Engineer: What are the two starting sequences?

Analyst: The target is an Arm DNA-binding domain-containing protein from Chitinophagaceae, possibly one domain of it: MCKCSKIRRDGTSLIFIQYCYTSDKRTLLNTEVAIPPAYWKRSRIAANLPEIFGDPEALNKRLKAMLRIVEDIISHAVQKKIIDLLTFVKGTFKPDVGEKML
The binder is a nanobody, a single antibody domain, numbered sequentially along the chain: DVQLQESGGGSVQAGGSLTLSCTASGLTSSNYDLGWYRQAPGKERELIATIYGQGYIHYKDSVQGRFIITRDNTGDNTKSTVTLQMNRLKPEDTAVYYCNTYIFGRGTETWGQGTRVTVSS

Predicted starting complex, target first:
Amino acid sequence: MCKCSKIRRDGTSLIFIQYCYTSDKRTLLNTEVAIPPAYWKRSRIAANLPEIFGDPEALNKRLKAMLRIVEDIISHAVQKKIIDLLTFVKGTFKPDVGEKML
Amino acid sequence: DVQLQESGGGSVQAGGSLTLSCTASGLTSSNYDLGWYRQAPGKERELIATIYGQGYIHYKDSVQGRFIITRDNTGDNTKSTVTLQMNRLKPEDTAVYYCNTYIFGRGTETWGQGTRVTVSS
């Protein structure tokens, strides 16, 4: 999985989960987590993230939970032989991980 | 805990219609599927229709165009009702129909008790 960020007006970037189906077909899944790009390192939120942007440990835990959800969606879709995996994954995933996932 | 309440079913002549209903409660996130499997005597249980949290719908090929799955959400992620409208029923549709939900991430799967559908020729 690959992640892409685009900078917003407030100096933060949204973190996306990238699902690459083929070399030229991909989709981006919005995590709704936004931090300044300087604190995004090695696919994690740095521990020194300023408090105004949230708790980096809690945010990283949420991102990890979202990755588990996406992986489960993909595995389930392959098992069910869904033909258009990009549309299915995009149409199924929500960034709501629920309390029991945390 | 997820709980499923099923209703509907019964007997009908070929060409007829039936409606099944399933209400799932205790859903803790929007990352789930909710739908229907069926099992005919001596056969494996098979997926026939499901709706995923964002409204994506999957149908088994042999029921595409005859069965219609719909979901009634009031914006609450903890409860969802799905309805399976089964049209142009054939004797081969005779089976026990099971409501099923799967919560992505946790891998929690819940099955209904099953609802018998009989289609006579």
């Amino acid at each position: 999985m690959c992640k892409c960020s685009k900078i917003r007006r407030d100096g933060t970037s949204l973190i996306f989960i990238q699902y690459c189906y083929t070399s030229d077909k991909r989709t981006l899944l919005n995590t709704e987590v936004a931090i300044p790009p300087a604190y995004w390192k090695r696919s994690r939120i740095a521990a020194n993230l300023p408090e105004i942007f949230g708790d980096p440990e809690a945010l990283n835990k949420r991102l990890k939970a979202m990755l588990r959800i996406v992986e489960d969606i993909i595995s389930h879709a392959v098992q069910k032989k869904i033909i258009d995996l990009l549309t299915f994954v995009k149409g199924t995933f929500k960034p709501d991980v629920g309390e029991k996932m945390l | 805990d997820v709980q499923l309440q099923e209703s509907g079913g019964g007997s009908v002549q070929a060409g007829g219609s039936l409606t099944l209903s399933c209400t799932a409660s205790g859903l803790t996130s929007s990352n789930y599927d909710l739908g229907w499997y069926r099992q005919a005597p001596g056969k494996e249980r098979e997926l026939i229709a499901t709706i995923y949290g964002q409204g994506y719908i999957h149908y088994k090929d042999s029921v595409q165009g005859r069965f219609i799955i719909t979901r009634d959400n009031t914006g609450d992620n903890t409860k969802s009702t799905v309805t399976l409208q089964m049209n142009r029923l054939k004797p081969e549709d005779t089976a026990v129909y099971y409501c099923n939900t799967y919560i992505f991430g946790r891998g929690t799967e819940t099955w209904g008790q099953g609802t018998r559908v009989t289609v006579s020729s």

Engineer: Which site does it face, and how firm is the evidence?

Analyst: The site combines helix residues from Arg68 to Lys80, the stretch Thr87, Phe88 and Thr92, a loop from Phe93 to Gly98, and Lys100 and Met101 just beyond. It offers greasy patches beside both acidic and basic side chains. In the model, the binder's CDR1 loop faces the Lys94–Asp96 region, CDR2 lies near Phe88, and CDR3 sits along the Asp72 helix. Nothing here was tested in the lab: structures and binding effects alike are a model's predictions.

Engineer: The first mutant is H58N, at the edge of CDR2. What does it do?

Analyst: The binder's His58 rests against the target's Ile82. The replacement is predicted to be neutral, so the parent sequence stays as it is. Asn58 keeps the Ile82 contact, and nearby Gln54 and Tyr56 gain small contacts with Gly91 and Thr87. Probably a polar side chain of either size serves equally well at this rim.

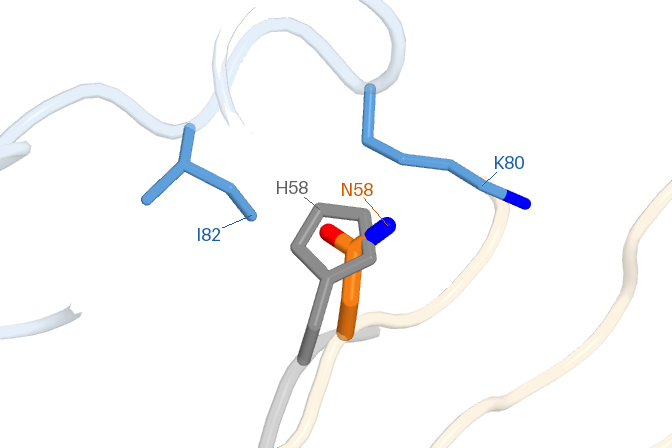
H58N close-up: old side chain gray, new one orange, target residues Lys80 and Ile82 blue. Only one of the repeated predictions is pictured each time, with dashes for its possible hydrogen bonds; some don't hold up in repeat predictions, and the text doesn't count them.

Engineer: Next is Q54G + Y56R, both in CDR2.

Analyst: Gln54 touches Gly91, Phe93 and Lys94, and its side chain hydrogen-bonds to the backbone of Phe93. Tyr56 lies on Phe88. The predicted effect of the pair is positive, and both replacements enter the parent sequence. Yet Gly54 keeps only faint contact with Gly91 and Lys94, while Arg56 still covers Phe88. The contacts don't explain the gain, and it can't be divided between the two.

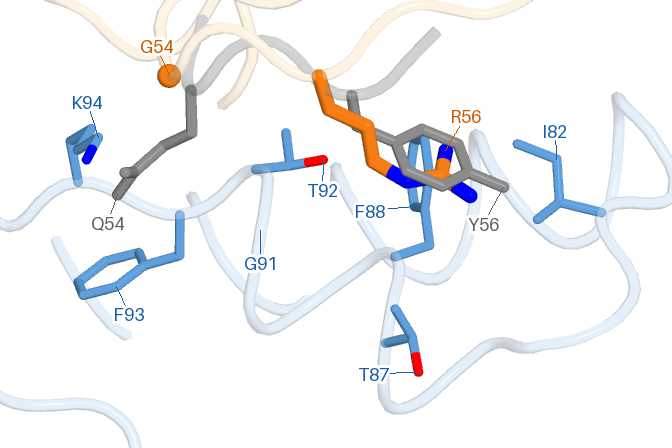
Q54G and Y56R close-up, with Phe88, Gly91, Phe93 and Lys94 among the target residues.

Engineer: What about F104N, in CDR3?

Analyst: Phe104 nestles among Asp72, Ile73, His76 and Thr92. Predicted affinity is far lower, and the parent sequence is kept. The model can't place the variant with confidence, so there are no new contacts to read. A likely reason is that small, polar asparagine can't replace the greasy surface of phenylalanine.

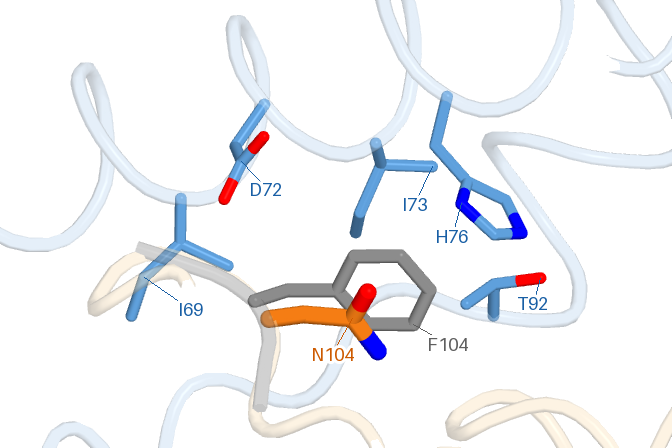
F104N laid onto the earlier design's pose, near Asp72, Ile73, His76 and Thr92.

Engineer: And its neighbour, G105S?

Analyst: Gly105 has no side chain; its backbone hydrogen-bonds to Asp72. The modelled interface deteriorates sharply, so glycine stays. Ser105 touches Ile69 and Met101 instead, and the backbone bond is gone, although Tyr102 gains contact with His76. Even a small side chain may crowd this spot.

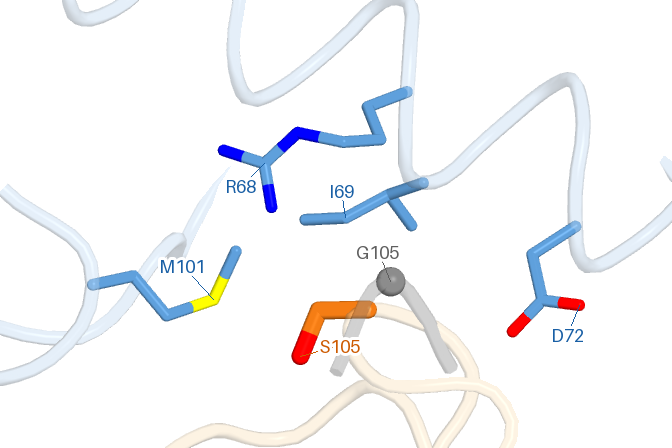
G105S close-up, with Arg68, Ile69, Asp72 and Met101 of the target.

Engineer: In CDR1, how does N31Y fare?

Analyst: Asn31 contacts Ile69 and Lys94, and its side chain hydrogen-bonds to the backbone of Lys94 and Asp96. The mutant is far inferior by the score, and the parent sequence doesn't change. No trustworthy placement emerges for Tyr31. Its bulk may not fit where the compact asparagine does.

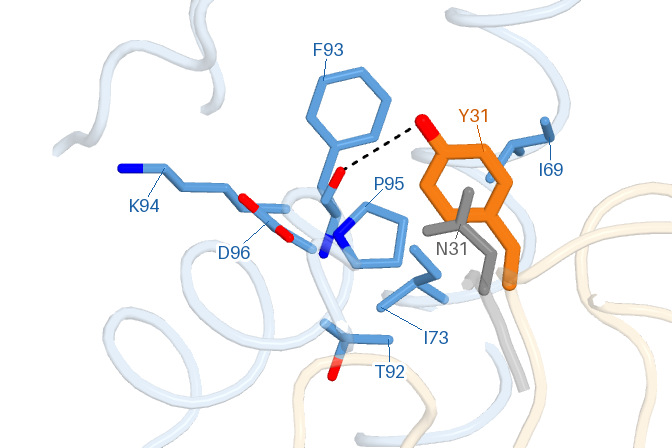
N31Y close-up, with Ile69, Phe93, Lys94 and Asp96 among the target residues.

Engineer: Back at position 104, does F104L keep enough grease?

Analyst: Phe104 has the same four neighbours: Asp72, Ile73, His76 and Thr92. This replacement is predicted to be deleterious, to a plain degree, and is not carried forward. Leu104 holds on to Ile73 and His76 only. Elsewhere Asp33 gains a salt bridge with Lys80, while Tyr37 loses its hydrogen bond to that lysine. Leucine is greasy but smaller and not aromatic, which probably accounts for the lost coverage.

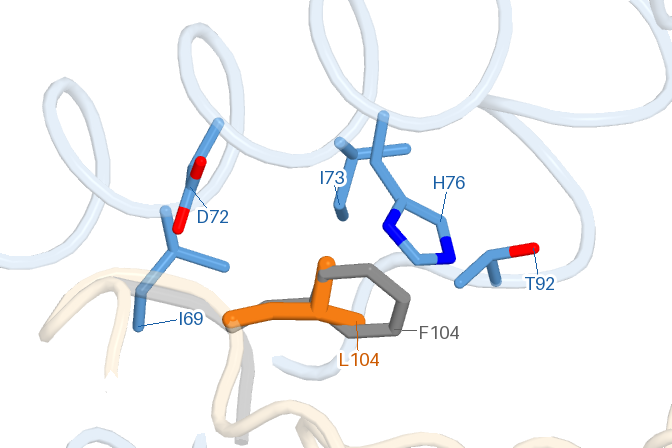
F104L close-up, with Ile69, Asp72, Ile73, His76 and Thr92 of the target.

Engineer: Now S30R, in CDR1.

Analyst: Ser30 touches Lys94, and its backbone hydrogen-bonds to Asp96. Predicted affinity is higher, and Arg30 joins the parent sequence. It keeps both interactions and adds a salt bridge with Asp96. Opposite charges offer a simple explanation: a positive side chain suits this acidic neighbour.

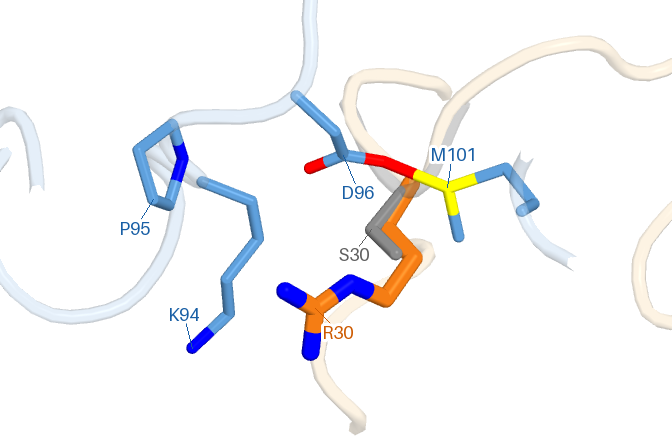
S30R close-up, with Lys94, Pro95, Asp96 and Met101 of the target.

Engineer: The next mutant is S29D + Y52L, one replacement in CDR1 and one in CDR2.

Analyst: Ser29 sits against Asp96. Tyr52 hydrogen-bonds to His76 and covers Phe88 and Thr92. Together the replacements are strongly deleterious by prediction, and neither is kept. The model settles on no reliable position for either. Asp29 would put negative charge near Asp96, and Leu52 can't form the tyrosine's hydrogen bond; either could contribute, but the pair doesn't show which matters.

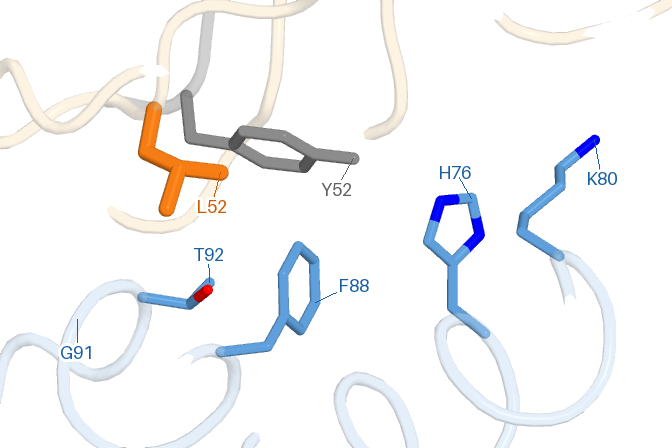
Y52L close-up, with His76, Lys80, Phe88, Gly91 and Thr92 of the target.

Engineer: What if the new arginine goes, as in R30N + Y102N?

Analyst: Arg30 touches Lys94 and has its salt bridge and backbone hydrogen bond with Asp96. Tyr102, in CDR3, contacts Asp72 and hydrogen-bonds to it. The predicted change is negligible, so the parent sequence stands. Asn30 retains only Lys94, Asn102 just grazes His76, and Tyr37 gains contact with Lys80. The contacts don't explain why such losses cost nothing; one replacement may offset the other.

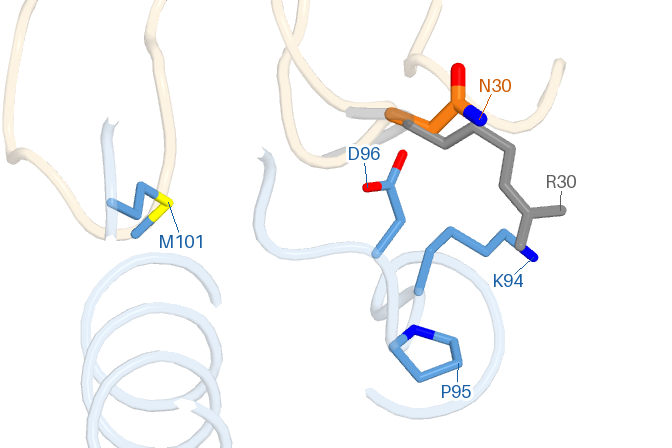
R30N close-up, with Lys94, Pro95, Asp96 and Met101 of the target.

Engineer: Then R56H + F104R, across CDR2 and CDR3?

Analyst: Arg56 lies on Phe88, and Phe104 fills its place among Asp72, Ile73, His76 and Thr92. The modelled interface is much worse, and both parent residues remain. Neither new side chain is placed dependably. Charged arginine is probably a poor stand-in for phenylalanine beside Ile73, though His56 may share the blame.

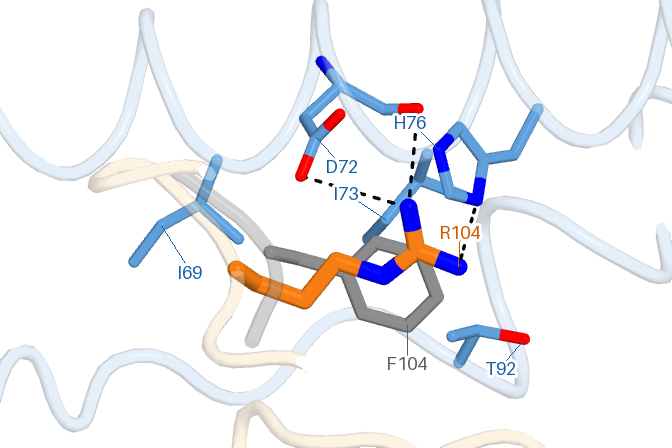
F104R close-up, with Ile69, Asp72, Ile73, His76 and Thr92 of the target.

Engineer: T28Y + S29R changes two neighbours in CDR1. What is the verdict?

Analyst: Thr28 touches Gly98, and Ser29 touches Asp96. The predicted effect is strongly negative, so the parent sequence is retained. The model gives no dependable view of either new residue. Arg29 could in principle attract Asp96, so charge alone doesn't explain the result; two much larger side chains may simply be too bulky here.

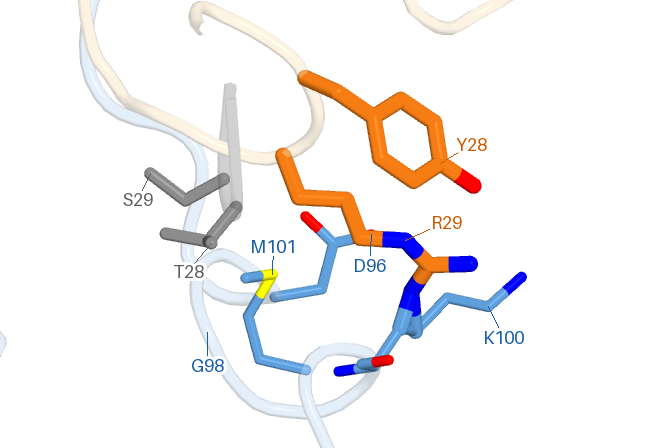
T28Y and S29R close-up, with Asp96, Gly98, Lys100 and Met101 of the target.

Engineer: S29K tests that position alone.

Analyst: Ser29 is again the residue resting on Asp96. The mutant is far inferior by the score, and serine stays. Lys29 reaches Val97 and comes close to Lys100, which carries the same charge. Arg30 meanwhile loses its contacts with Lys94 and Asp96, including the backbone hydrogen bond. Repulsion from Lys100 is a plausible cause.

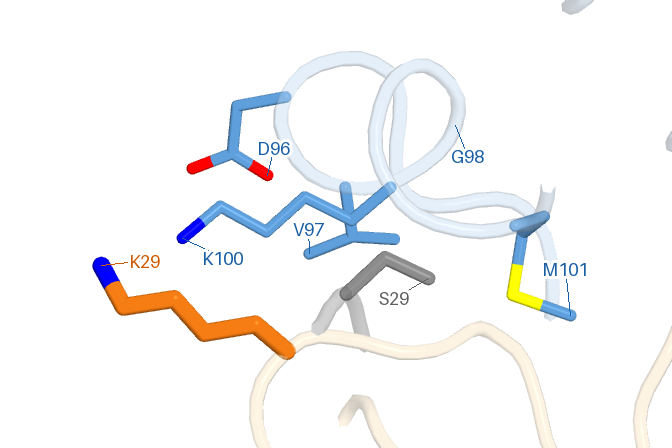
S29K close-up, with Asp96, Val97, Gly98, Lys100 and Met101 of the target.

Engineer: How about Y52L + F104H?

Analyst: Tyr52 offers His76 a hydrogen bond and covers Phe88 and Thr92; Phe104 touches Asp72, Ile73, His76 and Thr92. Predicted affinity drops steeply, and neither replacement is adopted. No convincing arrangement is modelled for them. Both changes give up something, a hydroxyl and ring at 52 and a greasier ring at 104, but their shares can't be separated.

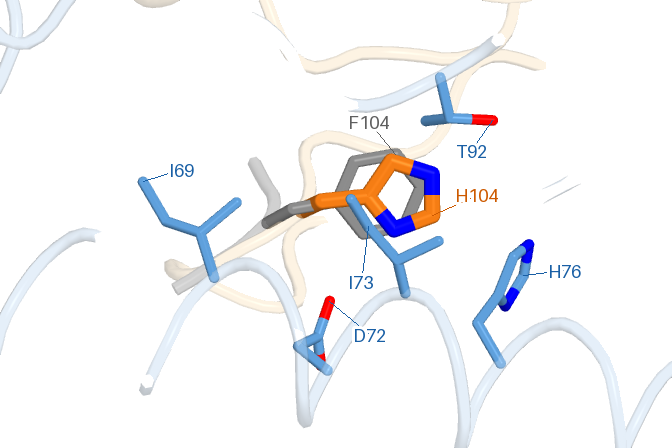
F104H close-up, with Ile69, Asp72, Ile73, His76 and Thr92 of the target.

Engineer: G54D + I103Y returns to CDR2 and adds a CDR3 change.

Analyst: Gly54 is only lightly in contact with Lys94, and Ile103 with Asp72. The pair is predicted to be deleterious, plainly rather than drastically, and is set aside. Asp54 gains Phe88, Gly91 and a backbone hydrogen bond to Thr92, while Tyr103 is as peripheral as before. However, Asn31 loses its hydrogen bond to the backbone of Asp96. That loss may outweigh the gains.

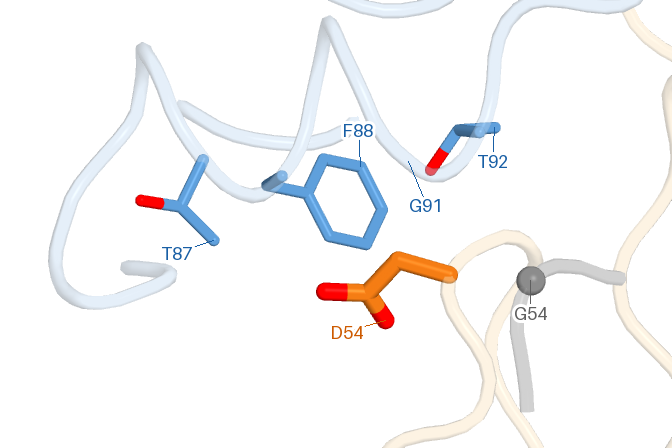
G54D with the old binder laid onto the new pose, near Thr87, Phe88, Gly91 and Thr92.

Engineer: Would a smaller residue work at 31, as in N31G + G107A?

Analyst: Asn31 touches Ile69 and Lys94 and hydrogen-bonds to the backbone of Lys94 and Asp96. Gly107, in CDR3, merely brushes Asp72. The predicted loss is large, and the parent sequence holds. Neither new residue has a reliable placement. Glycine has no side chain to make Asn31's hydrogen bonds, a likely factor, though Ala107 isn't excluded.

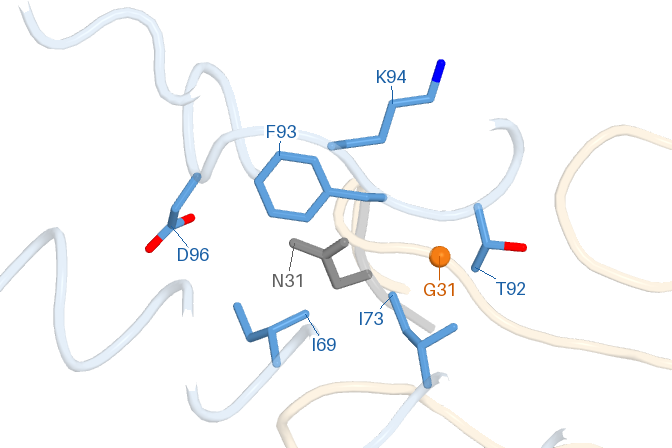
N31G close-up, with Ile69, Phe93, Lys94 and Asp96 among the target residues.

Engineer: N31Y comes up again, now with Arg30 and the CDR2 changes already in place. Does the new background matter?

Analyst: Asn31 has the same contacts as before. The replacement is again strongly deleterious by prediction, and asparagine remains. This time Tyr31 is placed, against Ile69 and Phe93, but the whole pose shifts. Arg30 moves to Pro95 and loses its salt bridge and backbone hydrogen bond with Asp96. The tyrosine's size probably forces that shift.

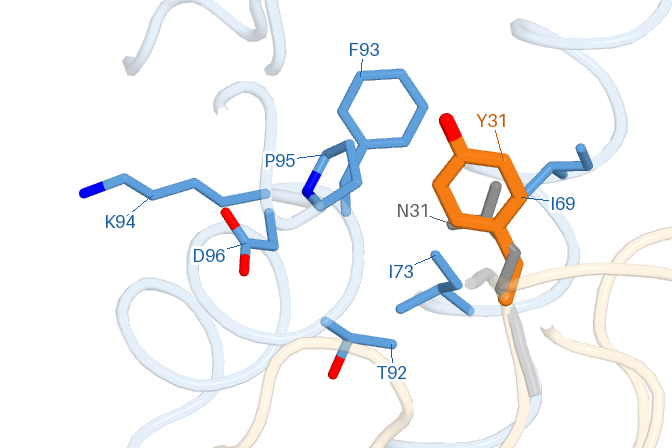
N31Y close-up in the later parent sequence, with Ile69, Phe93, Lys94, Pro95 and Asp96 of the target.

Engineer: Next, T28L + Y102K.

Analyst: Thr28 touches Gly98; Tyr102 contacts Asp72 and hydrogen-bonds to it. The modelled interface deteriorates badly, and both replacements are dropped. The model can't position either one credibly. Lys102 might be expected to attract Asp72, so the contacts leave this result unexplained.

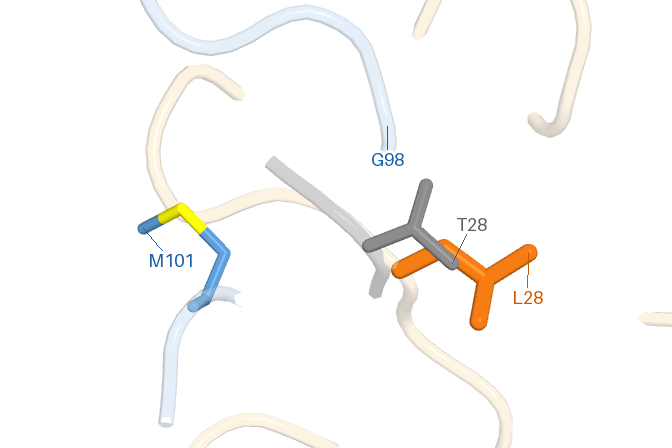
T28L laid onto the earlier design's pose, near Gly98 and Met101.

Engineer: And G107Y, in CDR3?

Analyst: Gly107 makes only slight contact with Asp72. The replacement is predicted to be beneficial, and Tyr107 enters the parent sequence. It lies firmly against Asp72, and Tyr52 gains contact with His76. A large side chain probably covers surface that glycine leaves open.

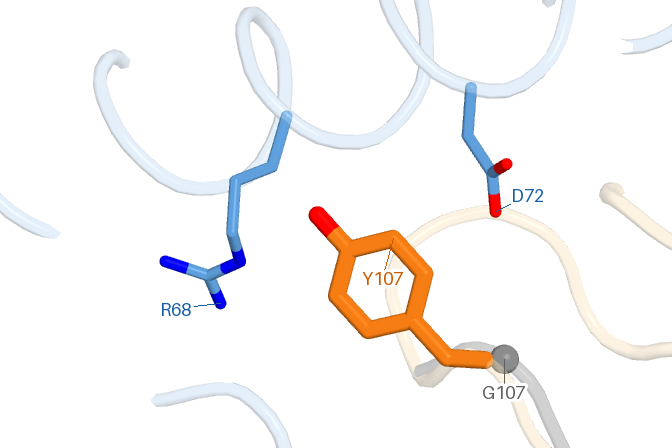
G107Y close-up, with Arg68 and Asp72 of the target.

Engineer: Does going larger still, with Y107W, help?

Analyst: Tyr107 rests on Asp72. By prediction the mutant is plainly inferior, so tyrosine stays. Trp107 in fact touches both Arg68 and Asp72 and hydrogen-bonds to Asp72. The listed contacts therefore don't explain the loss; tryptophan's extra bulk may carry a cost they don't show.

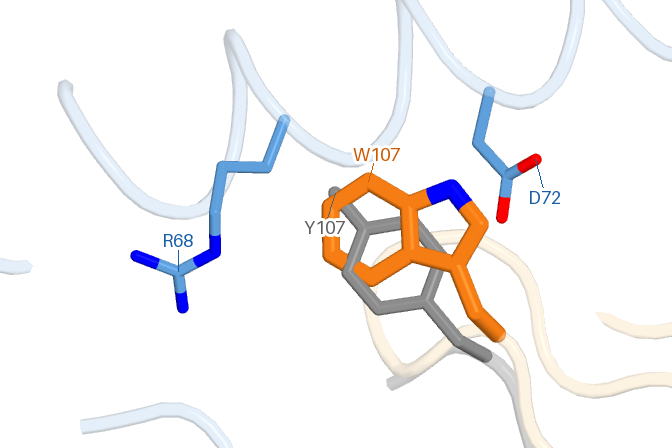
Y107W close-up, with Arg68 and Asp72 of the target.

Engineer: Which sequence comes out best overall?

Analyst: The parent sequence with Tyr107, which carries S30R, Q54G, Y56R and G107Y relative to the start: DVQLQESGGGSVQAGGSLTLSCTASGLTSRNYDLGWYRQAPGKERELIATIYGGGRIHYKDSVQGRFIITRDNTGDNTKSTVTLQMNRLKPEDTAVYYCNTYIFGRYTETWGQGTRVTVSS
It is predicted to be far superior to the starting design, with moderate confidence in the modelled interface.

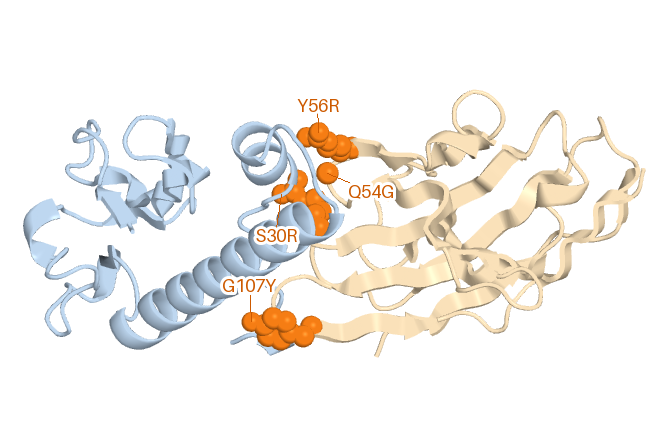
The whole final complex, target pale blue and binder pale orange, with the side chains that differ from the start as orange spheres.

Engineer: So what does this target want from a binder?

Analyst: The predictions favor a large, greasy aromatic at 104, against Ile73 and His76: asparagine and leucine each lose alone, and arginine and histidine lose in pairs. They favor asparagine at 31, where tyrosine fails twice and glycine fails alongside another change. Glycine suits 105, since even serine is costly.

Near Asp96, arginine at 30 helps when added alone, though the neutral R30N + Y102N leaves its importance open. Positive charge doesn't transfer to 29, where lysine fails near Lys100; small serine is the safer choice. Tyrosine at 107 beats both glycine and tryptophan, so filling space helps only up to a point.

Other lessons are looser. Gly54 with Arg56 is a favorable pair, but neither has been isolated. Tyr52 and Thr28 look worth keeping, although they were changed only in combinations. Tyr102 is unsettled, and 58 tolerates asparagine. Above all, avoid bulk at 31, charge or strong polarity at 104, and judging a replacement by its contacts alone.